Interviewer: The target is a fibronectin type-III domain-containing protein from Araneoidea, possibly just one domain of it, with this sequence: MILNSRSFAVAPVCKSGQQTVYGAMLHFPVEIACEVEADPDEVTFRWEFNSSFGTIELVPTVTSGRKSVVHYIPRSEQDYGTLSCWGRNRVGLQRMPCLFVVIPAEPPSAVHNCSVGQETEHFFRVSCYEGKDGGLNQYFHTEVRGPDSSLLFNLSSQTADFAIRGLSPGTVYTLTLYAVNAKGRSTPLVIKASTLSTPESQTRRGKGSCSDFF

The starting design is a 69-residue minibinder: MSEPKFKIKISEENGLPKVELYDEDGKLRATLLAKEVEINDVDGKRYYAIYYYDPEDGKRKIIVVPALE

Co-folded model of the target and the binder:
Amino acid sequence: MILNSRSFAVAPVCKSGQQTVYGAMLHFPVEIACEVEADPDEVTFRWEFNSSFGTIELVPTVTSGRKSVVHYIPRSEQDYGTLSCWGRNRVGLQRMPCLFVVIPAEPPSAVHNCSVGQETEHFFRVSCYEGKDGGLNQYFHTEVRGPDSSLLFNLSSQTADFAIRGLSPGTVYTLTLYAVNAKGRSTPLVIKASTLSTPESQTRRGKGSCSDFF
Amino acid sequence: MSEPKFKIKISEENGLPKVELYDEDGKLRATLLAKEVEINDVDGKRYYAIYYYDPEDGKRKIIVVPALE
Repeated sequence: MILNSRSFAVAPVCKSGQQTVYGAMLHFPVEIACEVEADPDEVTFRWEFNSSFGTIELVPTVTSGRKSVVHYIPRSEQDYGTLSCWGRNRVGLQRMPCLFVVIPAEPPSAVHNCSVGQETEHFFRVSCYEGKDGGLNQYFHTEVRGPDSSLLFNLSSQTADFAIRGLSPGTVYTLTLYAVNAKGRSTPLVIKASTLSTPESQTRRGKGSCSDFF
Repeated sequence: MSEPKFKIKISEENGLPKVELYDEDGKLRATLLAKEVEINDVDGKRYYAIYYYDPEDGKRKIIVVPALE
């Protein structure tokens, strides 16, 4: 029974399940959002970064009801660490701050455990497991090379999954896969995948062998 | 909610930057006596980072705003 939450005004408390860890590159802004549960839902917010050299208040750019957003720019290694966010409504000040950790961003980890499937004469699909994203949103690239090492396709995807079309039958391709974020690219993963042979091509090779009956 | 963007006007007062922030309608939204102003261009977006002391409470403050345009 949740009678108390329906009947009473309450000071802000941190909304559970929100993102609390943010990757950031030096000299690049990261957007950090703080959400609270509160009644009344007209909340003012304070943000602080606590460094070894003291406390600095961050002034939010967007405040709407129970949500506040700040842009933060780390300028040195000392600017990575913990931000605190407090809400205040007419009931009072939040007792325990919401904590957000800003860490150095890194390039993503490579994809792994890739599988190839759904092969036809002109198509296959490659699906991989993702590694760590390095603290930034990532996407994926693949370079598809034919048997002569010529680059045929350079494809991007929001997931580690590629549907590759326009391929020649009975051909082995080399795929170089990367995870990519704003910091850089992962180390490559190289795999091979092949299309199916055409039934007529295989039948002709067999019938061409029939000339050996003589 | 869309994120507000600002145009800045920088002048000098007593050897420190004085920053005026104007919203998209051209209305003055803040006047800050800044210790430092930094311009950051990231992925085709510009941000102003303004480092200042608030004279009302004496605390160091930072505001980072997206640039209008």

Where do they meet?

Designer: The binder's strand 5 pairs backbone to backbone with the target's E57 and V59. Its strands 3 and 4 reach the target's loop residues H27, F28, P29, I73 and R75, and its N-terminal loop lies by the target's V62 and H71. All structures and outcomes here are computed predictions, with nothing measured in an assay. Each candidate is compared with the parent, the best design so far. Swaps always name binder residues.

Interviewer: What does E38V/N40H/I62L do, on strands 3 and 5?

Designer: Predicted binding is improved, and this becomes the parent. H40 keeps the hydrogen bond N40 makes to the target's H27 backbone and its packing on I73, while its ring adds packing on H27. L62, like I62, lies against the target's I56 and L58, and position 38 stays peripheral. The binder's Y51 also gains contact with I56. Extra packing may explain the gain, but no swap can be credited alone.

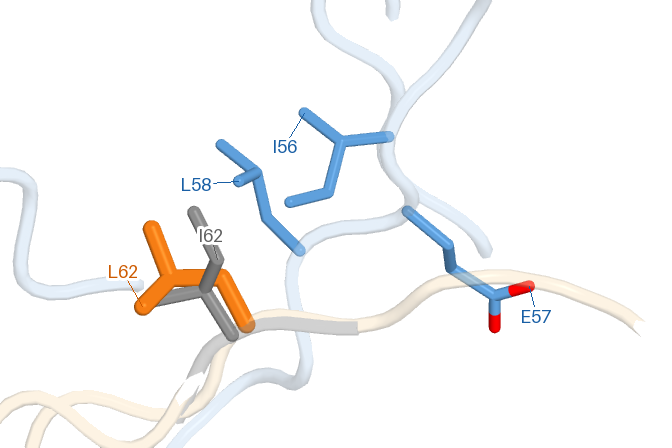
I62L beside the target's I56, E57 and L58, with the old side chain gray, the new one orange and target residues blue. Dashes in these pictures mark polar contacts in a single prediction; some don't hold up in repeat predictions, and the text doesn't count them.

Interviewer: And M1Q, at the N-terminus?

Designer: Predicted binding is unchanged. Neither side chain holds a steady contact with the target in this parent, so M1 stays.

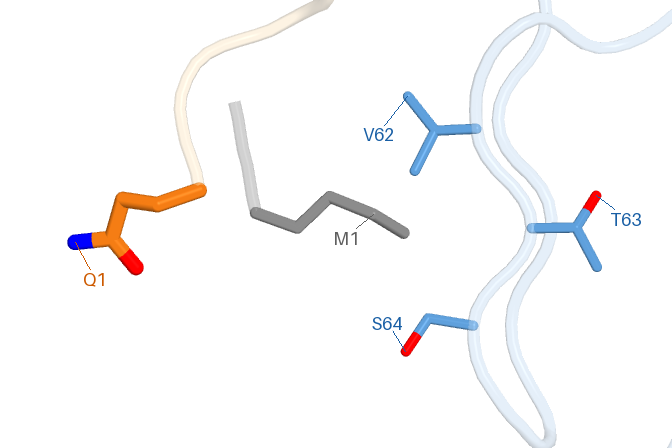
M1Q with the target's V62, T63 and S64.

Interviewer: What about A49S, on strand 4?

Designer: It makes no real difference to the prediction and isn't kept. Alanine has no lasting target contact, and serine only grazes the target's I73. The binder's Y47 gains packing on I73, while H40 loses its packing on H27.

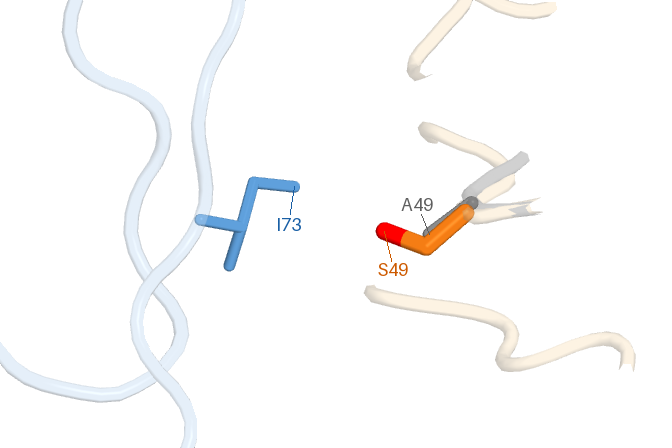
A49S beside the target's I73.

Interviewer: How does L62N fare, on strand 5?

Designer: Predicted binding is about the same, so leucine stays. Asparagine still rests on the target's I56 and L58 and keeps the backbone pairing, with small gains and losses of packing elsewhere. Apparently a neutral polar side chain can serve here too.

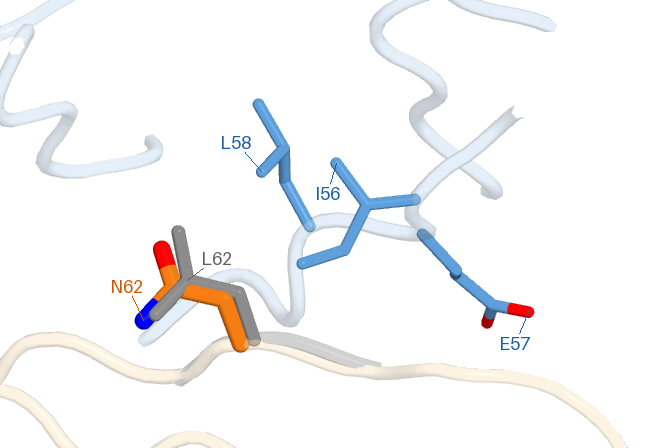
L62N with the target's I56, E57 and L58.

Interviewer: What happens with E36D/K61S/L62I, on strands 3 and 5?

Designer: Predicted binding is sharply reduced, and the parent stands. K61 lies across the target's E57 and V59 and forms a salt bridge with E57, whereas the short serine offers only a hydrogen bond to E57. D36 keeps the salt bridge to the target's R75, and I62 keeps leucine's contacts. The pose shifts, and the binder's E3 and Y51 lose packing. Shortening residue 61 is a plausible cause, though it isn't isolated.

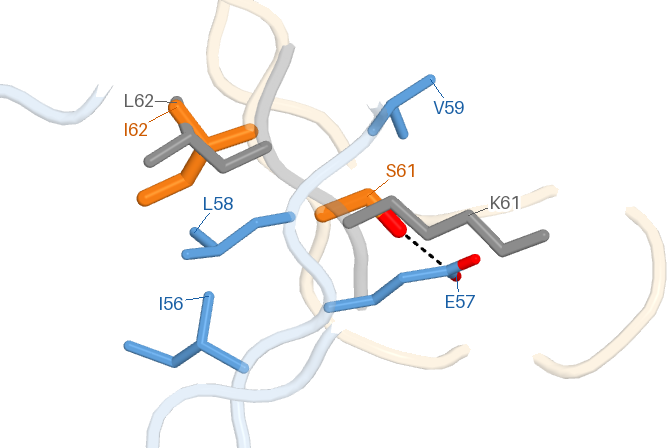
L62I and K61S with the target's I56, E57, L58 and V59.

Interviewer: And E3R/V38Q/V42W, in the N-terminal loop and strand 3?

Designer: That is expected to hurt badly, so it is dropped. E3 sits near the target's like-charged E31, but packs on and hydrogen-bonds to H71. Arginine trades the H71 contacts for a salt bridge with E31. Q38 remains marginal, and W42 meets the target's F28 and P29 as valine does. Tryptophan may be too bulky, but the contacts don't settle the cause.

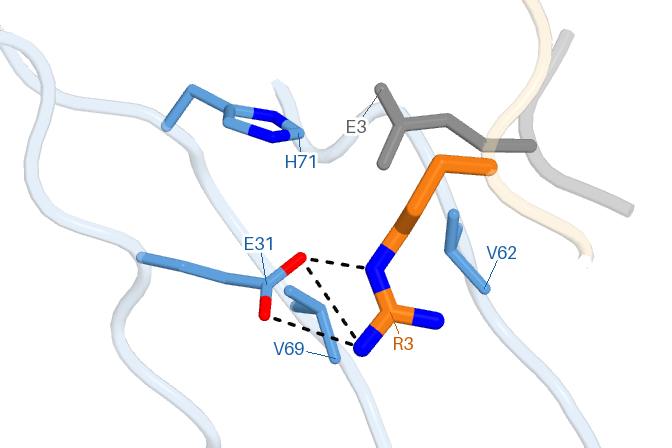
E3R with the target's E31, V62, V69 and H71.

Interviewer: What does E3I do by itself?

Designer: It improves predicted binding and joins the parent. Isoleucine gives up the hydrogen bond to the target's H71 but keeps the packing, and removes the negative charge near E31. The binder's M1 now settles on the target's V62 and S64, and P4 on T61. Relieving repulsion with a hydrophobic side chain probably lets the loop lie closer.

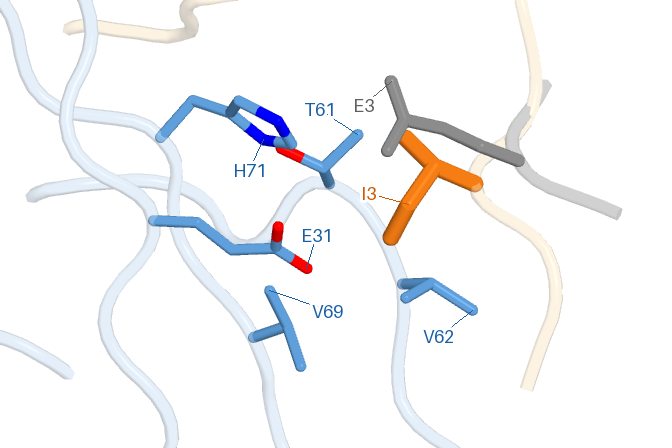
E3I with the target's E31, T61, V62, V69 and H71.

Interviewer: What about V42P, on strand 3?

Designer: Predicted binding is reduced, so valine stays. Proline still touches the target's F28 and P29, and the binder's I3 gains contact with V62, but its V64 loses a backbone hydrogen bond to the target's T61. Proline has no backbone NH and suits strands poorly, so it may distort the binder's sheet.

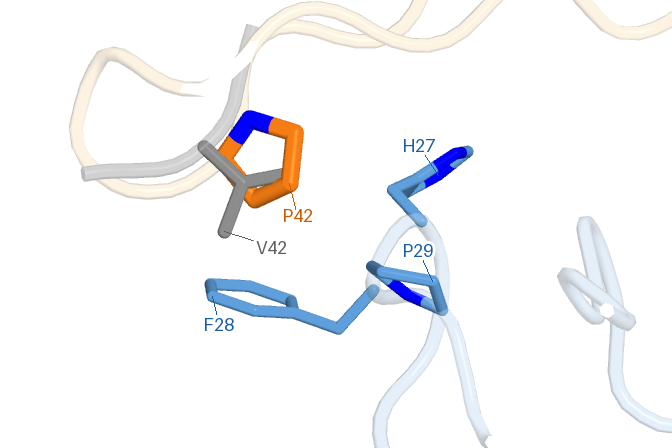
V42P beside the target's H27, F28 and P29.

Interviewer: How does L62Q/I63Y turn out, on strand 5?

Designer: The pair is expected to help, and both are carried forward. Glutamine keeps the backbone pairing and the packing on the target's I56 and L58. It loses leucine's contact with Y72, but its amide reaches the backbone of I73 to form a hydrogen bond. Y63 rests on the target's V59, as isoleucine does. The binder's V42 loses packing on P29, and Y51 loses its I56 contact and a hydrogen bond to R75. Glutamine's new bond is an appealing explanation, but tyrosine may contribute too.

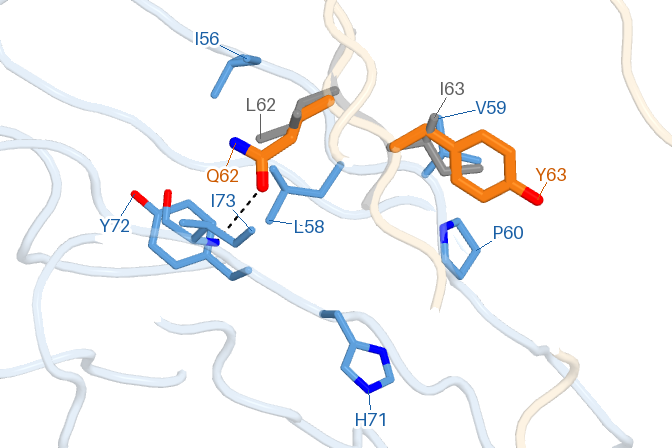
L62Q and I63Y with the target's I56, L58, V59, P60, H71, Y72 and I73.

Interviewer: And E36D/K61M, on strands 3 and 5?

Designer: Predicted binding is essentially unchanged, and neither is adopted. D36 now only brushes the target's R75, and M61 packs on E57 without lysine's salt bridge or V59 contact. So both salt bridges seem dispensable in this parent. Set beside the serine candidate, this hints that length at 61 matters more than charge, though the backgrounds differ.

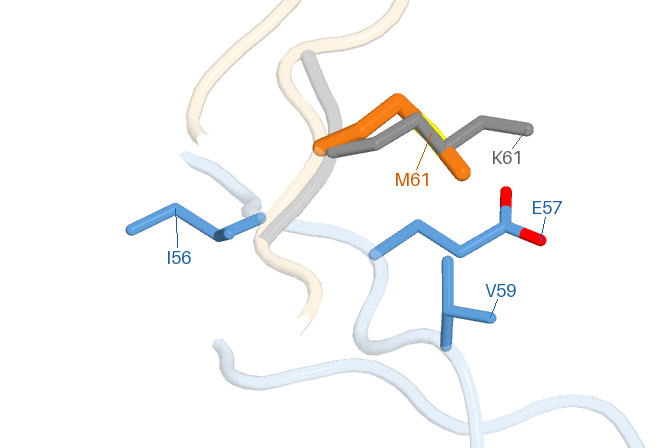
K61M with the target's I56, E57 and V59.

Interviewer: What comes of M1Q/A49P/V64R, in the N-terminal loop and strands 4 and 5?

Designer: A large loss in predicted binding, so the parent stays. The candidate can't be placed on the target with confidence, leaving only the old contacts to read. By now M1 lies along the target's V62, T63, S64 and K67, so its earlier tolerance of glutamine may not hold. A49 is at the edge of I73, and V64 packs on H71 and I73. Proline could disrupt strand 4, and arginine could crowd valine's place, but neither is tested alone.

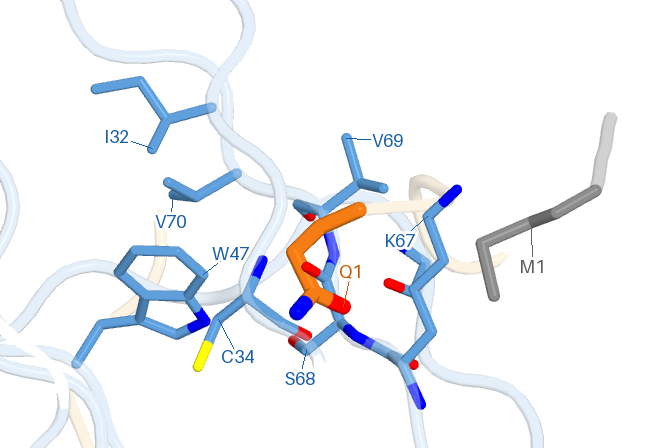
M1Q, with the variant laid onto the parent's pose, among target residues including V62, K67, S68 and V69.

Interviewer: What about H40S/V64H, on strands 3 and 5?

Designer: Predicted binding is greatly reduced, and both are discarded. Serine keeps the hydrogen bond to the target's H27 backbone but loses histidine's packing on H27 and I73. H64 keeps valine's contacts, adds Y72 and hydrogen-bonds to the I73 backbone, while the binder's Q62 loses its own bond there. Either the lost packing or competition with Q62 could be responsible.

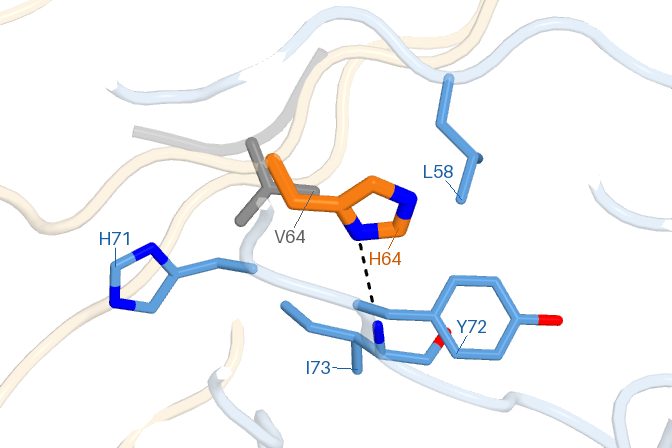
V64H with the target's L58, H71, Y72 and I73.

Interviewer: And Q62D alone?

Designer: It is expected to hurt severely, with no reliable pose emerging, so glutamine stays. Aspartate is shorter and cannot donate glutamine's hydrogen bond to the target's I73 backbone. Yet leucine can't either, and the similarly sized asparagine is tolerated in an earlier parent. The likelier problem is a negative charge tucked against the target's hydrophobic I56 and L58, near E57.

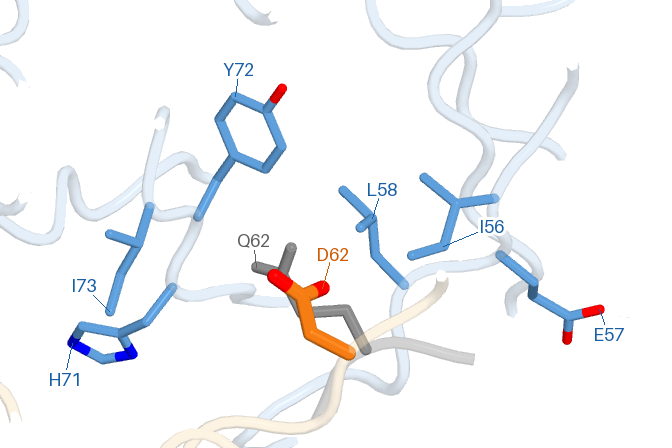
Q62D, with the variant laid onto the parent's pose, beside the target's I56, E57, L58, H71, Y72 and I73.

Interviewer: What does S2T/I3G/P4L do to the N-terminal loop?

Designer: It reduces predicted binding and isn't kept. In this parent I3 packs on the target's V69, and P4 on T61 and V62. G3 and L4 make only glancing contact, position 2 stays marginal, and the binder's M1 loses the target's K67. Its P66 gains packing on T61. Adding glycine while removing proline probably loosens the loop.

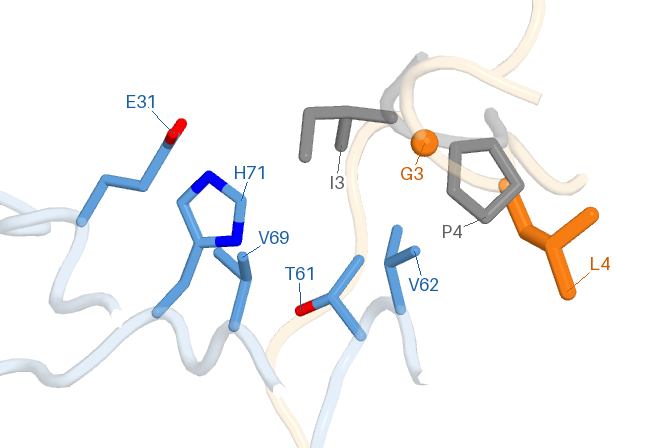
I3G and P4L with the target's E31, T61, V62, V69 and H71.

Interviewer: And M1G/A30E/H40F, at the N-terminus and on strand 3?

Designer: Predicted binding is much reduced, leaving the parent in place. Glycine gives up methionine's hold on the target's V62, T63, S64 and K67. F40 packs on H27 and I73 but cannot make histidine's hydrogen bond. Position 30 stays clear of the target either way, and the binder's P4 and Q62 each lose some packing. The swaps at 1 and 40 are both plausible causes.

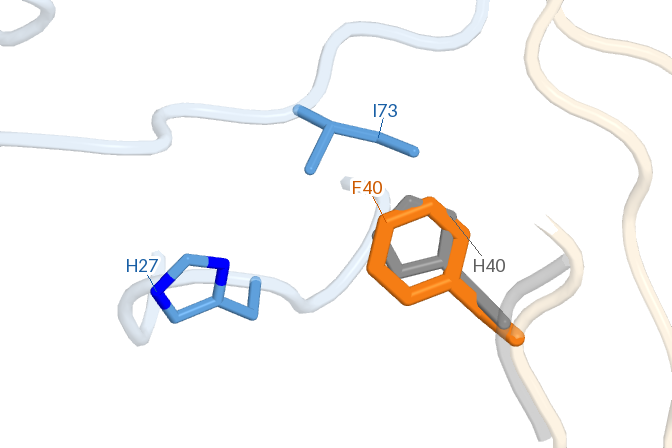
H40F beside the target's H27 and I73.

Interviewer: Which design comes out best?

Designer: The one carrying E3I/E38V/N40H/I62Q/I63Y. Its predicted binding is greatly improved over the start, and its modelled interface is confident. Its sequence is: MSIPKFKIKISEENGLPKVELYDEDGKLRATLLAKEVVIHDVDGKRYYAIYYYDPEDGKRKQYVVPALE

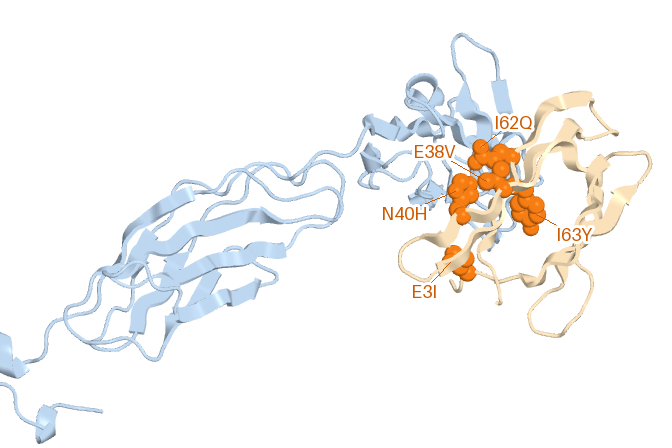
The whole final complex, with the target pale blue, the binder pale orange and side chains that differ from the start as orange spheres.

Interviewer: So what does this target want from a binder?

Designer: The predictions favor a strand paired with the target's E57 and V59, with an uncharged side chain at binder position 62 over I56 and L58, such as glutamine, which also reaches the I73 backbone. They favor a hydrophobic residue at 3, in a loop that keeps M1 and P4 against the target around V62, and valine at 42 against F28.

On evidence from combined swaps, they also lean toward histidine at 40, which both packs and hydrogen-bonds at the target's H27, a long side chain at 61 across E57, and a compact hydrophobic one at 64 against H71 and I73. The salt bridges from 36 and 61 appear to matter less. They disfavor aspartate at 62, glutamate at 3, proline in the strand at 42, and changes that loosen the N-terminal loop.